# Mapping a nanobody interface on S-adenosylmethionine decarboxylase proenzyme

## The two chains and the site

The target was a bacterial S-adenosylmethionine decarboxylase proenzyme, whose mature form supplies a building block for polyamine synthesis. The binder was a nanobody of 121 residues. Both chains were numbered sequentially, so nanobody positions do not follow an antibody numbering scheme.

Target sequence: MSFAGTHLLIDLSGAENLDDLPAIETALKEAALAGGATILNSDLHHFEPNGGVSGVVILAESHITIHTWPEKGFAALDVFMCGECDPYKSIPVLKRAFKPTAIQVSESRRGLQV

Starting nanobody sequence: QVQLQESGGGLVQAGGSLRLSCTYSGQTGSIFAMGWFRQAPGKERETVATILSYSGVTQYADAVKGRFTISRDNAKDTVYLEMNSLKPEDTAVYYCASMEYINNRIIPVNWGQGTQVTVSS

Predicted structure:
């Protein structure tokens, strides 16, 4: 079946390392490479000391985004990849980096109806 | 930055084993991979083994595959190189490095001082 890309919405609960901007950026880049993606650029913002991080890693095959709530132990991510990439391969990397106690993953196949 | 300290080098007979250790500290969040490198007299420094920070994916030079194992203990901020079935050609100064993802490459950024490994016939 032909479609443009696989888009995962990922919720991490009971997660750690949610206010460490360099570690978050490293984790997202490694997650992208695990999916077979090519990293073009990244832009992440740390709101304040001990505050959350919001950001994006831009891929040739689309993107990964994140927004963290360290005070809630919660992170919301999306992993969108097209072509031969597999965004599901990013999940083990994210689990090791953020050590969540629970994870919820929702999938959308984008461009199925085009 | 990242500070690195190697230990465990020494003299060993061919066929023997050694375990190298490298402790790291400082601003470790940007570490994408840890690596072991070696440099024999008169030769250029070469990659021996690398391990990625979160996936734990390892890569080895062809000359050491099946004989050397890189591993990492995050609780001790230590990376190891288990060296088995050592050969005289493994004689070199072994360096630990922290590596970062820069310009689509994983490159060494910080280096330890090195530890000598000598394998006698």
């Amino acid at each position: 079946m032909s479609f443009a890309g696989t888009h995962l919405l990922i919720d991490l609960s009971g997660a750690e390392n949610l206010d460490d901007l360099p570690a978050i950026e490293t984790a997202l880049k490694e997650a992208a490479l695990a999916g077979g993606a090519t990293i073009l650029n990244s832009d992440l913002h740390h709101f304040e000391p001990n505050g959350g991080v919001s950001g994006v890693v831009i891929l040739a095959e689309s993107h990964i985004t994140i927004h963290t709530w360290p005070e809630k132990g919660f992170a919301a991510l999306d992993v969108f990849m097209c072509g031969e990439c597999d965004p599901y391969k990013s999940i083990p990397v994210l689990k090791r980096a953020f050590k969540p106690t629970a994870i919820q993953v929702s999938e959308s196949r984008r461009g199925l109806q085009v | 930055q990242v500070q690195l300290q190697e230990s465990g080098g020494g003299l060993v007979q061919a066929g023997g084993s050694l375990r190298l250790s490298c402790t790291y500290s400082g601003q470790t969040g940007s570490i994408f991979a840890m690596g072991w490198f070696r440099q024999a007299p008169g030769k250029e420094r070469e990659t021996v083994a690398t391990i990625l920070s979160y996936s734990g994916v390892t890569q080895y030079a062809d000359a050491v595959k099946g004989r050397f194992t890189i591993s990492r203990d995050n609780a001790k901020d230590t990376v190891y190189l288990e060296m088995n079935s050592l050969k005289p050609e493994d004689t070199a100064v072994y360096y630990c490095a922290s590596m970062e993802y820069i310009n689509n490459r994983i490159i060494p950024v910080n280096w330890g001082q090195g530890t000598q490994v000598t394998v006698s016939s």

The site lay mostly on helical parts of the target, between Leu21 and Leu33 and again at Val93, Arg96 and Ala97, with Asn17 and Ile39 contributed by loops. In the starting model, the nanobody's Phe32 (CDR1) rested against target Lys29, Glu30 and Leu33. From CDR2, Leu52 touched Glu30, Tyr54 covered Thr26, Ala27, Glu30 and Ala97, and Ser55 hydrogen-bonded to Glu30 and Arg96. Tyr101 (CDR3) met Leu33 and Ile39. The structures were computed, and nothing was measured in a laboratory: each effect was called from how a structure prediction model rated the interface.

## CDR1 at position 32

The mutant Phe32Leu had stronger predicted binding and became the current lead. Phe32 had touched target Lys29, Glu30 and Leu33, whereas Leu32 touched Thr26 and Glu30. Both side chains are nonpolar, but the shorter contact list does not explain the gain.

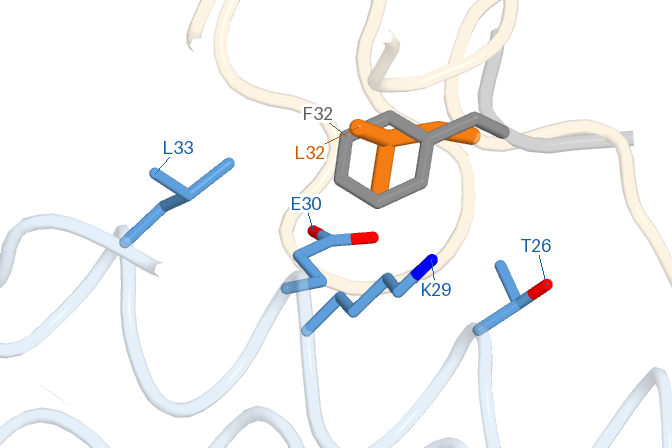
Close-up of Phe32Leu with target residues Thr26, Lys29, Glu30 and Leu33; the old side chain is gray, the new one orange and the target's residues blue. Throughout, dashed lines are the polar contacts of just the one model drawn; the text goes by what most predictions agree on, which may be fewer bonds.

## CDR2 and its neighbour in CDR3

The next mutant joined two substitutions, Ser53Ala in CDR2 and Tyr101Phe in CDR3. Predicted binding was weaker, and the lead stood. Residue 53 kept its backbone hydrogen bond to target Glu30. Phe101 still met Ile39 but exchanged Leu33 for Lys29. The loss of two hydroxyl groups may have mattered, though the pair cannot be separated.

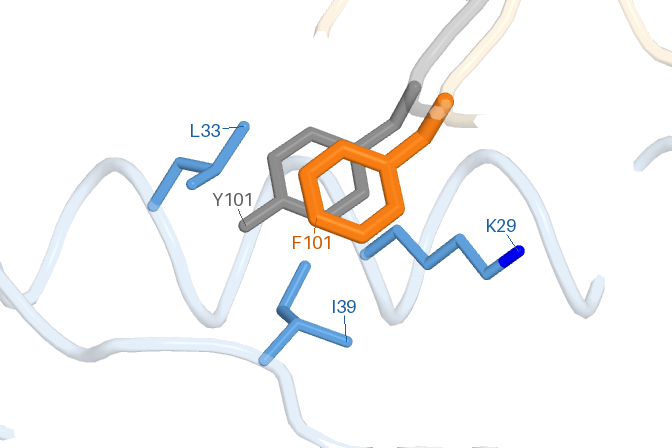
Close-up of Tyr101Phe with target residues Lys29, Leu33 and Ile39.

Tyr54Leu, in CDR2, brought a large predicted loss and was dropped. Tyr54 had spread over target Thr26, Ala27, Glu30, Arg96 and Ala97. Leu54 kept the backbone hydrogen bonds to Glu30 and Arg96 but no longer packed against Thr26 or Arg96, gaining Val93 instead. Leucine is smaller and not aromatic, which probably left this broad contact poorly filled.

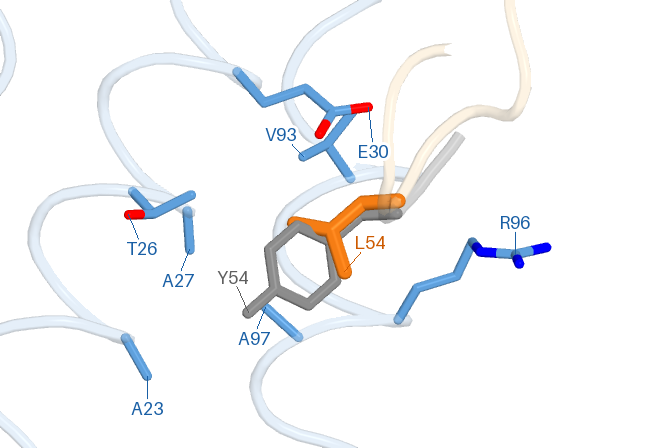
Close-up of Tyr54Leu with target residues Ala23, Thr26, Ala27, Glu30, Val93, Arg96 and Ala97.

With Ser53Arg, predicted binding was stronger, and Arg53 was carried forward in the current lead. Ser53 had offered a backbone hydrogen bond to target Glu30. Arg53 gave that up for light contacts with Ala23, Thr26 and Glu30. A long, positively charged side chain near an acidic residue is a plausible source of the gain, although the modelled contacts were slight.

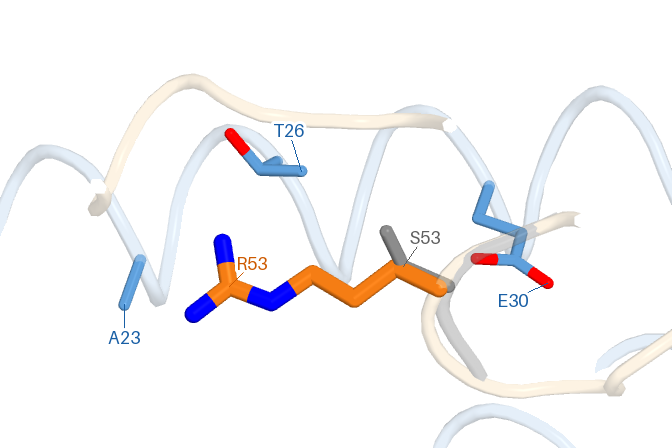
Close-up of Ser53Arg with target residues Ala23, Thr26 and Glu30.

Arg53Asn was then tried at the same position, and it weakened predicted binding; Arg53 stayed. Asn53 reached only target Glu30, and lightly, while the neighbouring Tyr54 lost its contact with Thr26. Asparagine is shorter and uncharged, which fits the idea that reach and positive charge were useful here.

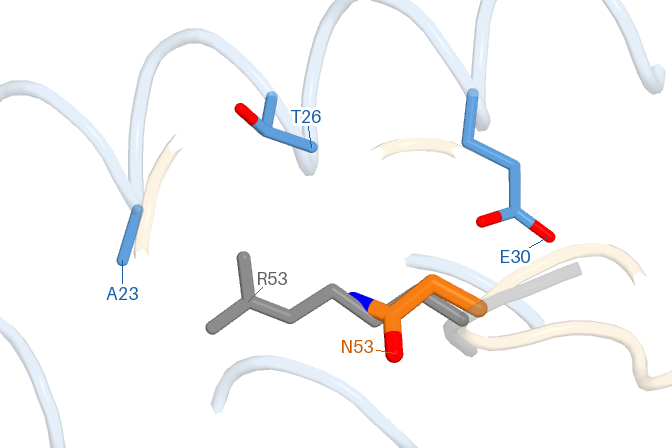
Close-up of Arg53Asn with target residues Ala23, Thr26 and Glu30.

## Where CDR1 and CDR2 meet the helix

Ser30Thr in CDR1 was paired with Arg53Asp in CDR2, and the double mutant suffered a large predicted loss. The lead was unchanged. Ser30 had lightly touched target Pro22 and Thr26, and Arg53 had brushed Ala23, Thr26 and Glu30; neither replacement was placed with confidence, so its contacts cannot be read. Reversing the charge at position 53 beside Glu30 may have been harmful, but the share owed to Thr30 is unknown.

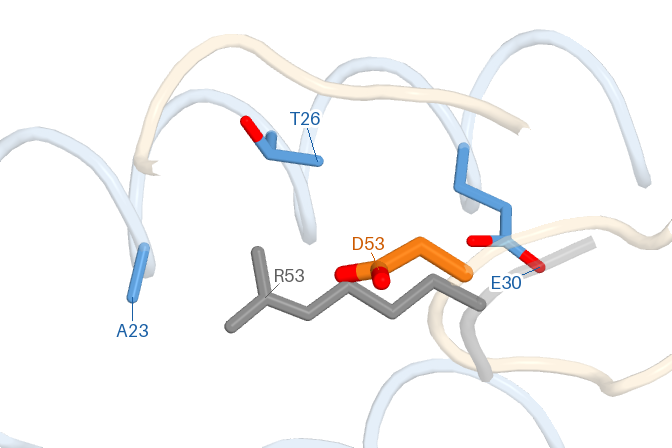
Close-up of Arg53Asp with target residues Ala23, Thr26 and Glu30.

Another double mutant combined Ser30Asp in CDR1 with Gly56Asp in CDR2. It too was predicted to bind far more weakly, and neither substitution was kept. Asp30 retained the light contacts of Ser30 with target Pro22 and Thr26. Asp56, where glycine had made no steady contact, formed a salt bridge with Arg96. That new bridge evidently did not rescue the prediction, and the contacts do not show what outweighed it.

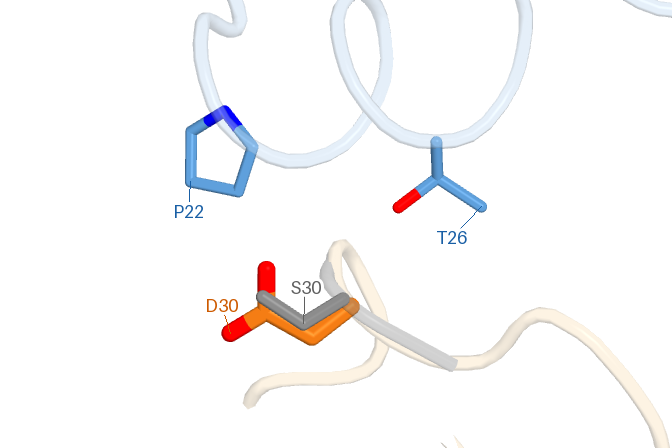
Close-up of Ser30Asp with target residues Pro22 and Thr26.

Tyr54Trp left predicted binding essentially unchanged, so Tyr54 remained in the lead. Trp54 kept its contacts with target Ala27, Glu30 and Ala97, added Ala23 and a hydrogen bond to Thr26, and gave up Val93. Its backbone bonded to both Glu30 and Arg96, but the backbone hydrogen bond from Gly29 to Thr26 disappeared. Both side chains are large and aromatic, which may be why the exchange was nearly neutral.

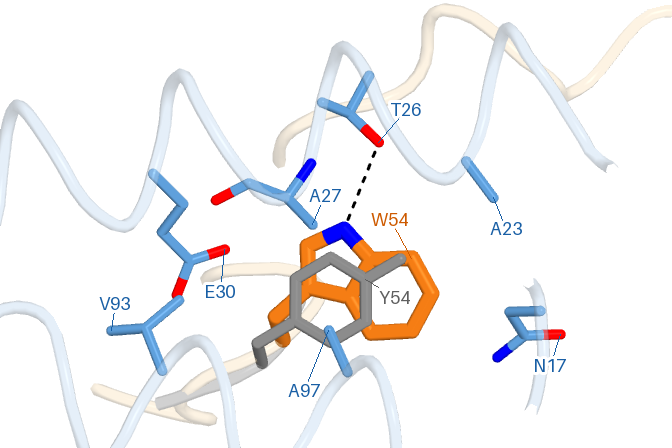
Close-up of Tyr54Trp with target residues Asn17, Ala23, Thr26, Ala27, Glu30, Val93 and Ala97.

The substitution Ser30Tyr gave a predicted gain, and the mutant became the current lead. Ser30 had made only light contact with target Pro22 and Thr26; Tyr30 settled firmly against Pro22. A larger aromatic surface meeting a proline is a reasonable explanation.

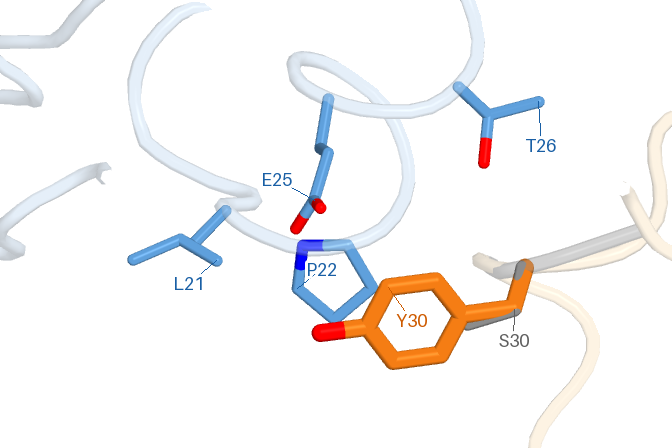
Close-up of Ser30Tyr with target residues Leu21, Pro22, Glu25 and Thr26.

For Leu32Asn, also in CDR1, the predicted loss was large, and Leu32 was retained. Leu32 had packed against target Thr26 and Glu30, while Asn32 kept only Thr26. Replacing a nonpolar side chain with a polar one probably cost favourable packing.

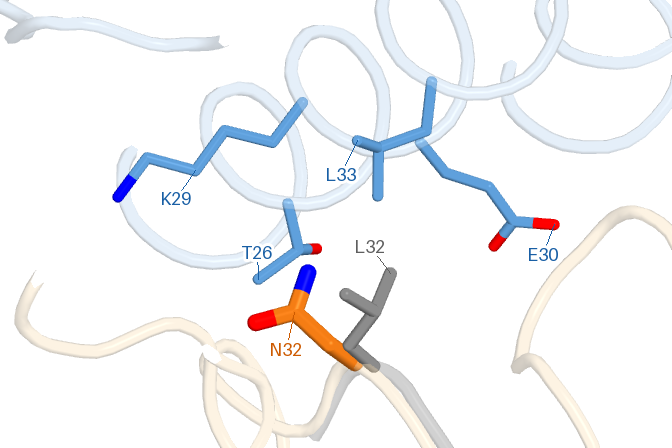
Close-up of Leu32Asn with target residues Thr26, Lys29, Glu30 and Leu33.

Leu52Met, in CDR2, made no appreciable difference, and the lead kept Leu52. Either residue packed against target Glu30. The two side chains are similar in size and both largely nonpolar, in keeping with the flat result.

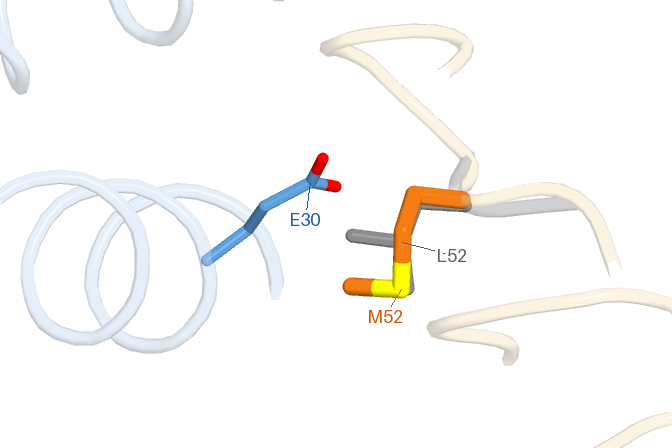
Close-up of Leu52Met with target residue Glu30.

## CDR3 together with the other loops

In the next mutant, Tyr30Gly in CDR1 accompanied Tyr101Arg in CDR3. Predicted binding was far weaker, and the lead did not change. Tyr30 had packed against target Pro22, and Tyr101 against Lys29, Leu33 and Ile39; the model placed neither new residue confidently. Glycine has no side chain with which to replace the tyrosine, and arginine would bring positive charge close to Lys29. Either could have contributed.

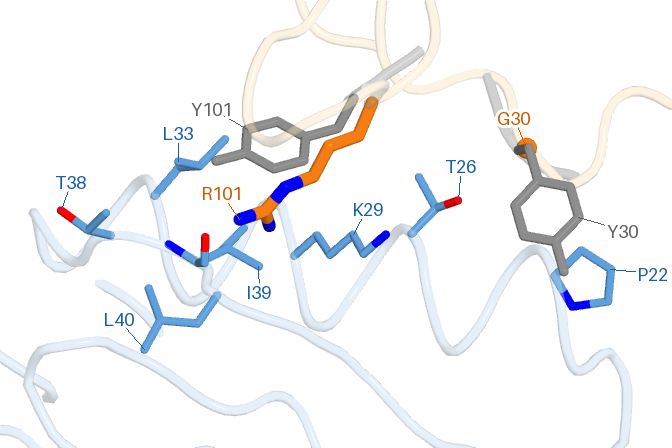
Close-up of Tyr101Arg and Tyr30Gly, the variant laid onto the earlier design's pose, with target residues Pro22, Thr26, Lys29, Leu33, Thr38, Ile39 and Leu40.

Tyr54Lys and Tyr101His were tested together and produced another large predicted loss; both tyrosines stayed. Tyr54 had covered target Thr26, Ala27, Glu30, Val93, Arg96 and Ala97, and Tyr101 had met Lys29, Leu33 and Ile39. No dependable position emerged for either replacement. Lysine lacks an aromatic ring and carries a charge, a likely handicap at position 54, but the effect of His101 was not isolated.

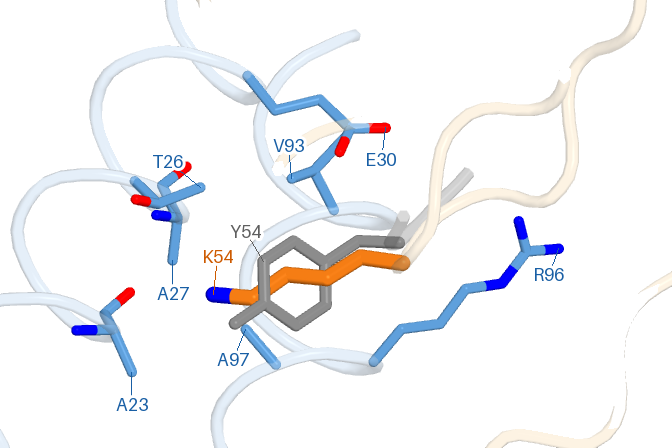
Close-up of Tyr54Lys, the variant laid onto the earlier design's pose, with target residues Ala23, Thr26, Ala27, Glu30, Val93, Arg96 and Ala97.

## CDR1 from position 29 to 32

Gly29Ser and Tyr30Trp, adjacent in CDR1, together weakened predicted binding and were not adopted. Ser29 preserved the backbone hydrogen bond to target Thr26, added a hydrogen bond to Asp20 and touched Pro22 and Ala23. Trp30 held Pro22 and also reached Glu25. The pair thus made more contacts than before, and the contacts do not account for the loss.

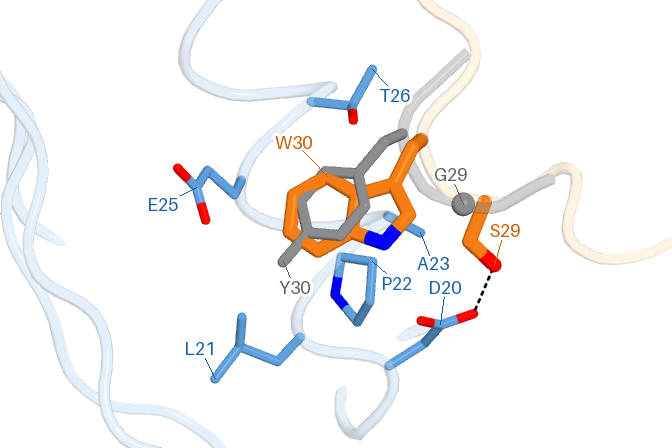
Close-up of Gly29Ser and Tyr30Trp with target residues Asp20, Leu21, Pro22, Ala23, Glu25 and Thr26.

The double mutant Tyr30Met with Leu32Gln was likewise predicted to bind less well, leaving the lead in place. Met30 made only light contact with target Pro22 and Thr26, where Tyr30 had packed firmly on Pro22. Gln32 still packed against Thr26 and gained hydrogen bonds to the Thr26 backbone and to Glu30. Those bonds may not have repaid the loss of an aromatic residue at 30 and a nonpolar one at 32.

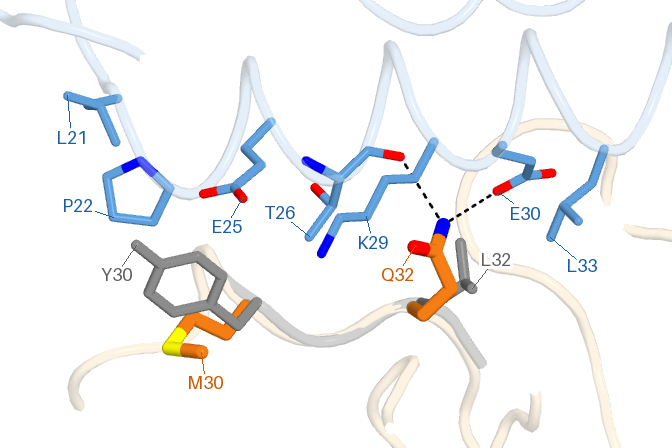
Close-up of Leu32Gln and Tyr30Met with target residues Leu21, Pro22, Glu25, Thr26, Lys29, Glu30 and Leu33.

## Positions 32 and 54 side by side

Leu32Phe in CDR1 was combined with Tyr54Trp in CDR2. Predicted binding was stronger, and both substitutions entered the current lead, returning phenylalanine to position 32. Phe32 packed against target Thr26, Lys29, Glu30 and Leu33, two residues more than Leu32. Trp54 covered Ala23, Thr26, Ala27, Glu30 and Ala97 and hydrogen-bonded to Thr26. Elsewhere, Tyr30 gained a hydrogen bond to Glu25 and Arg53 one to Thr26, while Gly29 lost its backbone bond to Thr26 and Tyr101 its contact with Lys29. Greater aromatic surface may explain the gain, which belongs to the pair: tryptophan alone had been neutral beside Leu32, before Tyr30 was present.

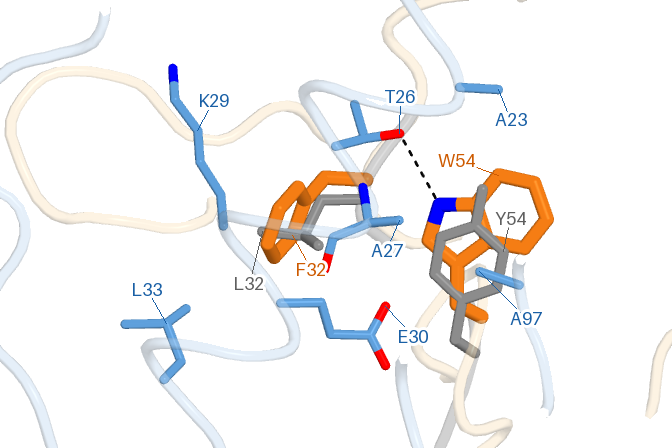
Close-up of Tyr54Trp and Leu32Phe with target residues Ala23, Thr26, Ala27, Lys29, Glu30, Leu33 and Ala97.

Phe32Tyr resulted in a large predicted loss, and Phe32 was kept. Tyr32 packed against the same four target residues and even added a hydrogen bond to the backbone of Glu30. However, Arg53 lost its hydrogen bond to Thr26, and Trp54 its packing there. The added hydroxyl may have suited a nonpolar position poorly, though the contacts alone hardly explain so large a drop.

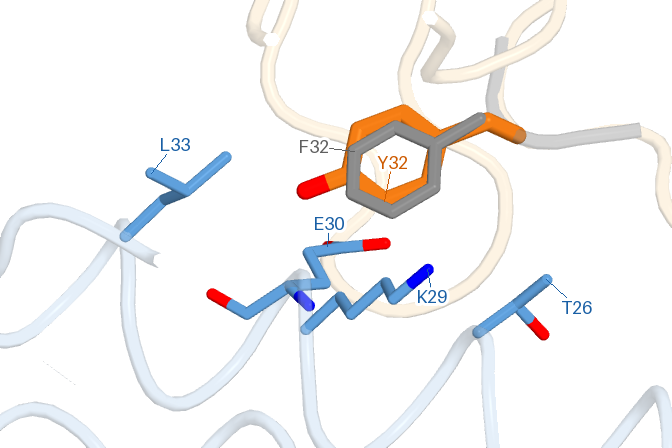
Close-up of Phe32Tyr with target residues Thr26, Lys29, Glu30 and Leu33.

## The resulting interface

The best design was therefore the mutant that paired Phe32 with Trp54. It differed from the starting nanobody by Ser30Tyr, Ser53Arg and Tyr54Trp, and its predicted binding was far stronger.

Final nanobody sequence: QVQLQESGGGLVQAGGSLRLSCTYSGQTGYIFAMGWFRQAPGKERETVATILRWSGVTQYADAVKGRFTISRDNAKDTVYLEMNSLKPEDTAVYYCASMEYINNRIIPVNWGQGTQVTVSS

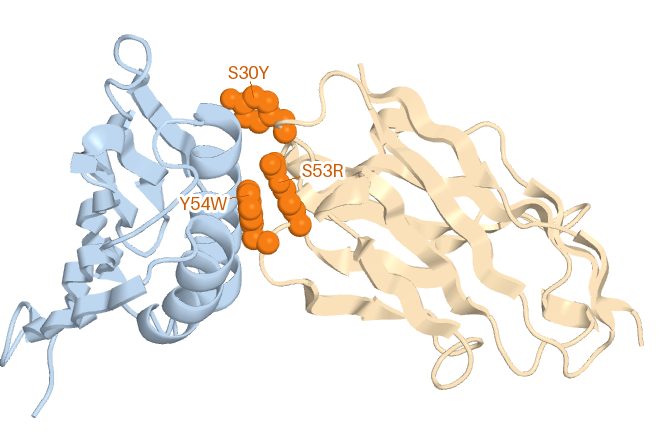
The whole final complex, with the target pale blue, the binder pale orange and the side chains that differ from the start shown as orange spheres.

## What this target wants from a binder

The predictions favored a mainly nonpolar and aromatic surface laid along the target helix from Pro22 to Leu33, with polar contacts at its edges. At position 54, a large aromatic side chain was preferred: tyrosine and tryptophan were equivalent in one background, leucine was much poorer, and lysine failed in a combined mutant. Position 32 called for a purely nonpolar residue. Leucine and phenylalanine each served, depending on the background, whereas asparagine and tyrosine were costly even when changed alone.

At position 30, tyrosine against Pro22 was the favored choice. The alternatives glycine, methionine, tryptophan, threonine and aspartate all appeared in weaker mutants, but always with a second substitution, so their individual costs remain uncertain. Position 53 favored arginine, near Glu30 and Thr26, over serine or asparagine; aspartate looked unpromising but was not tested alone. Position 52 needed only a medium-sized, largely nonpolar side chain against Glu30.

Tyr101, facing Leu33 and Ile39, was best left as tyrosine on present evidence, since every mutant that changed it was weaker, though never by that change alone. Ser55, which hydrogen-bonded to Glu30 throughout the models in which it was described, was not varied. The predictions also advised against judging a substitution by its contact count: an added salt bridge at position 56 and added hydrogen bonds at positions 29 and 32 all appeared in mutants with weaker predicted binding.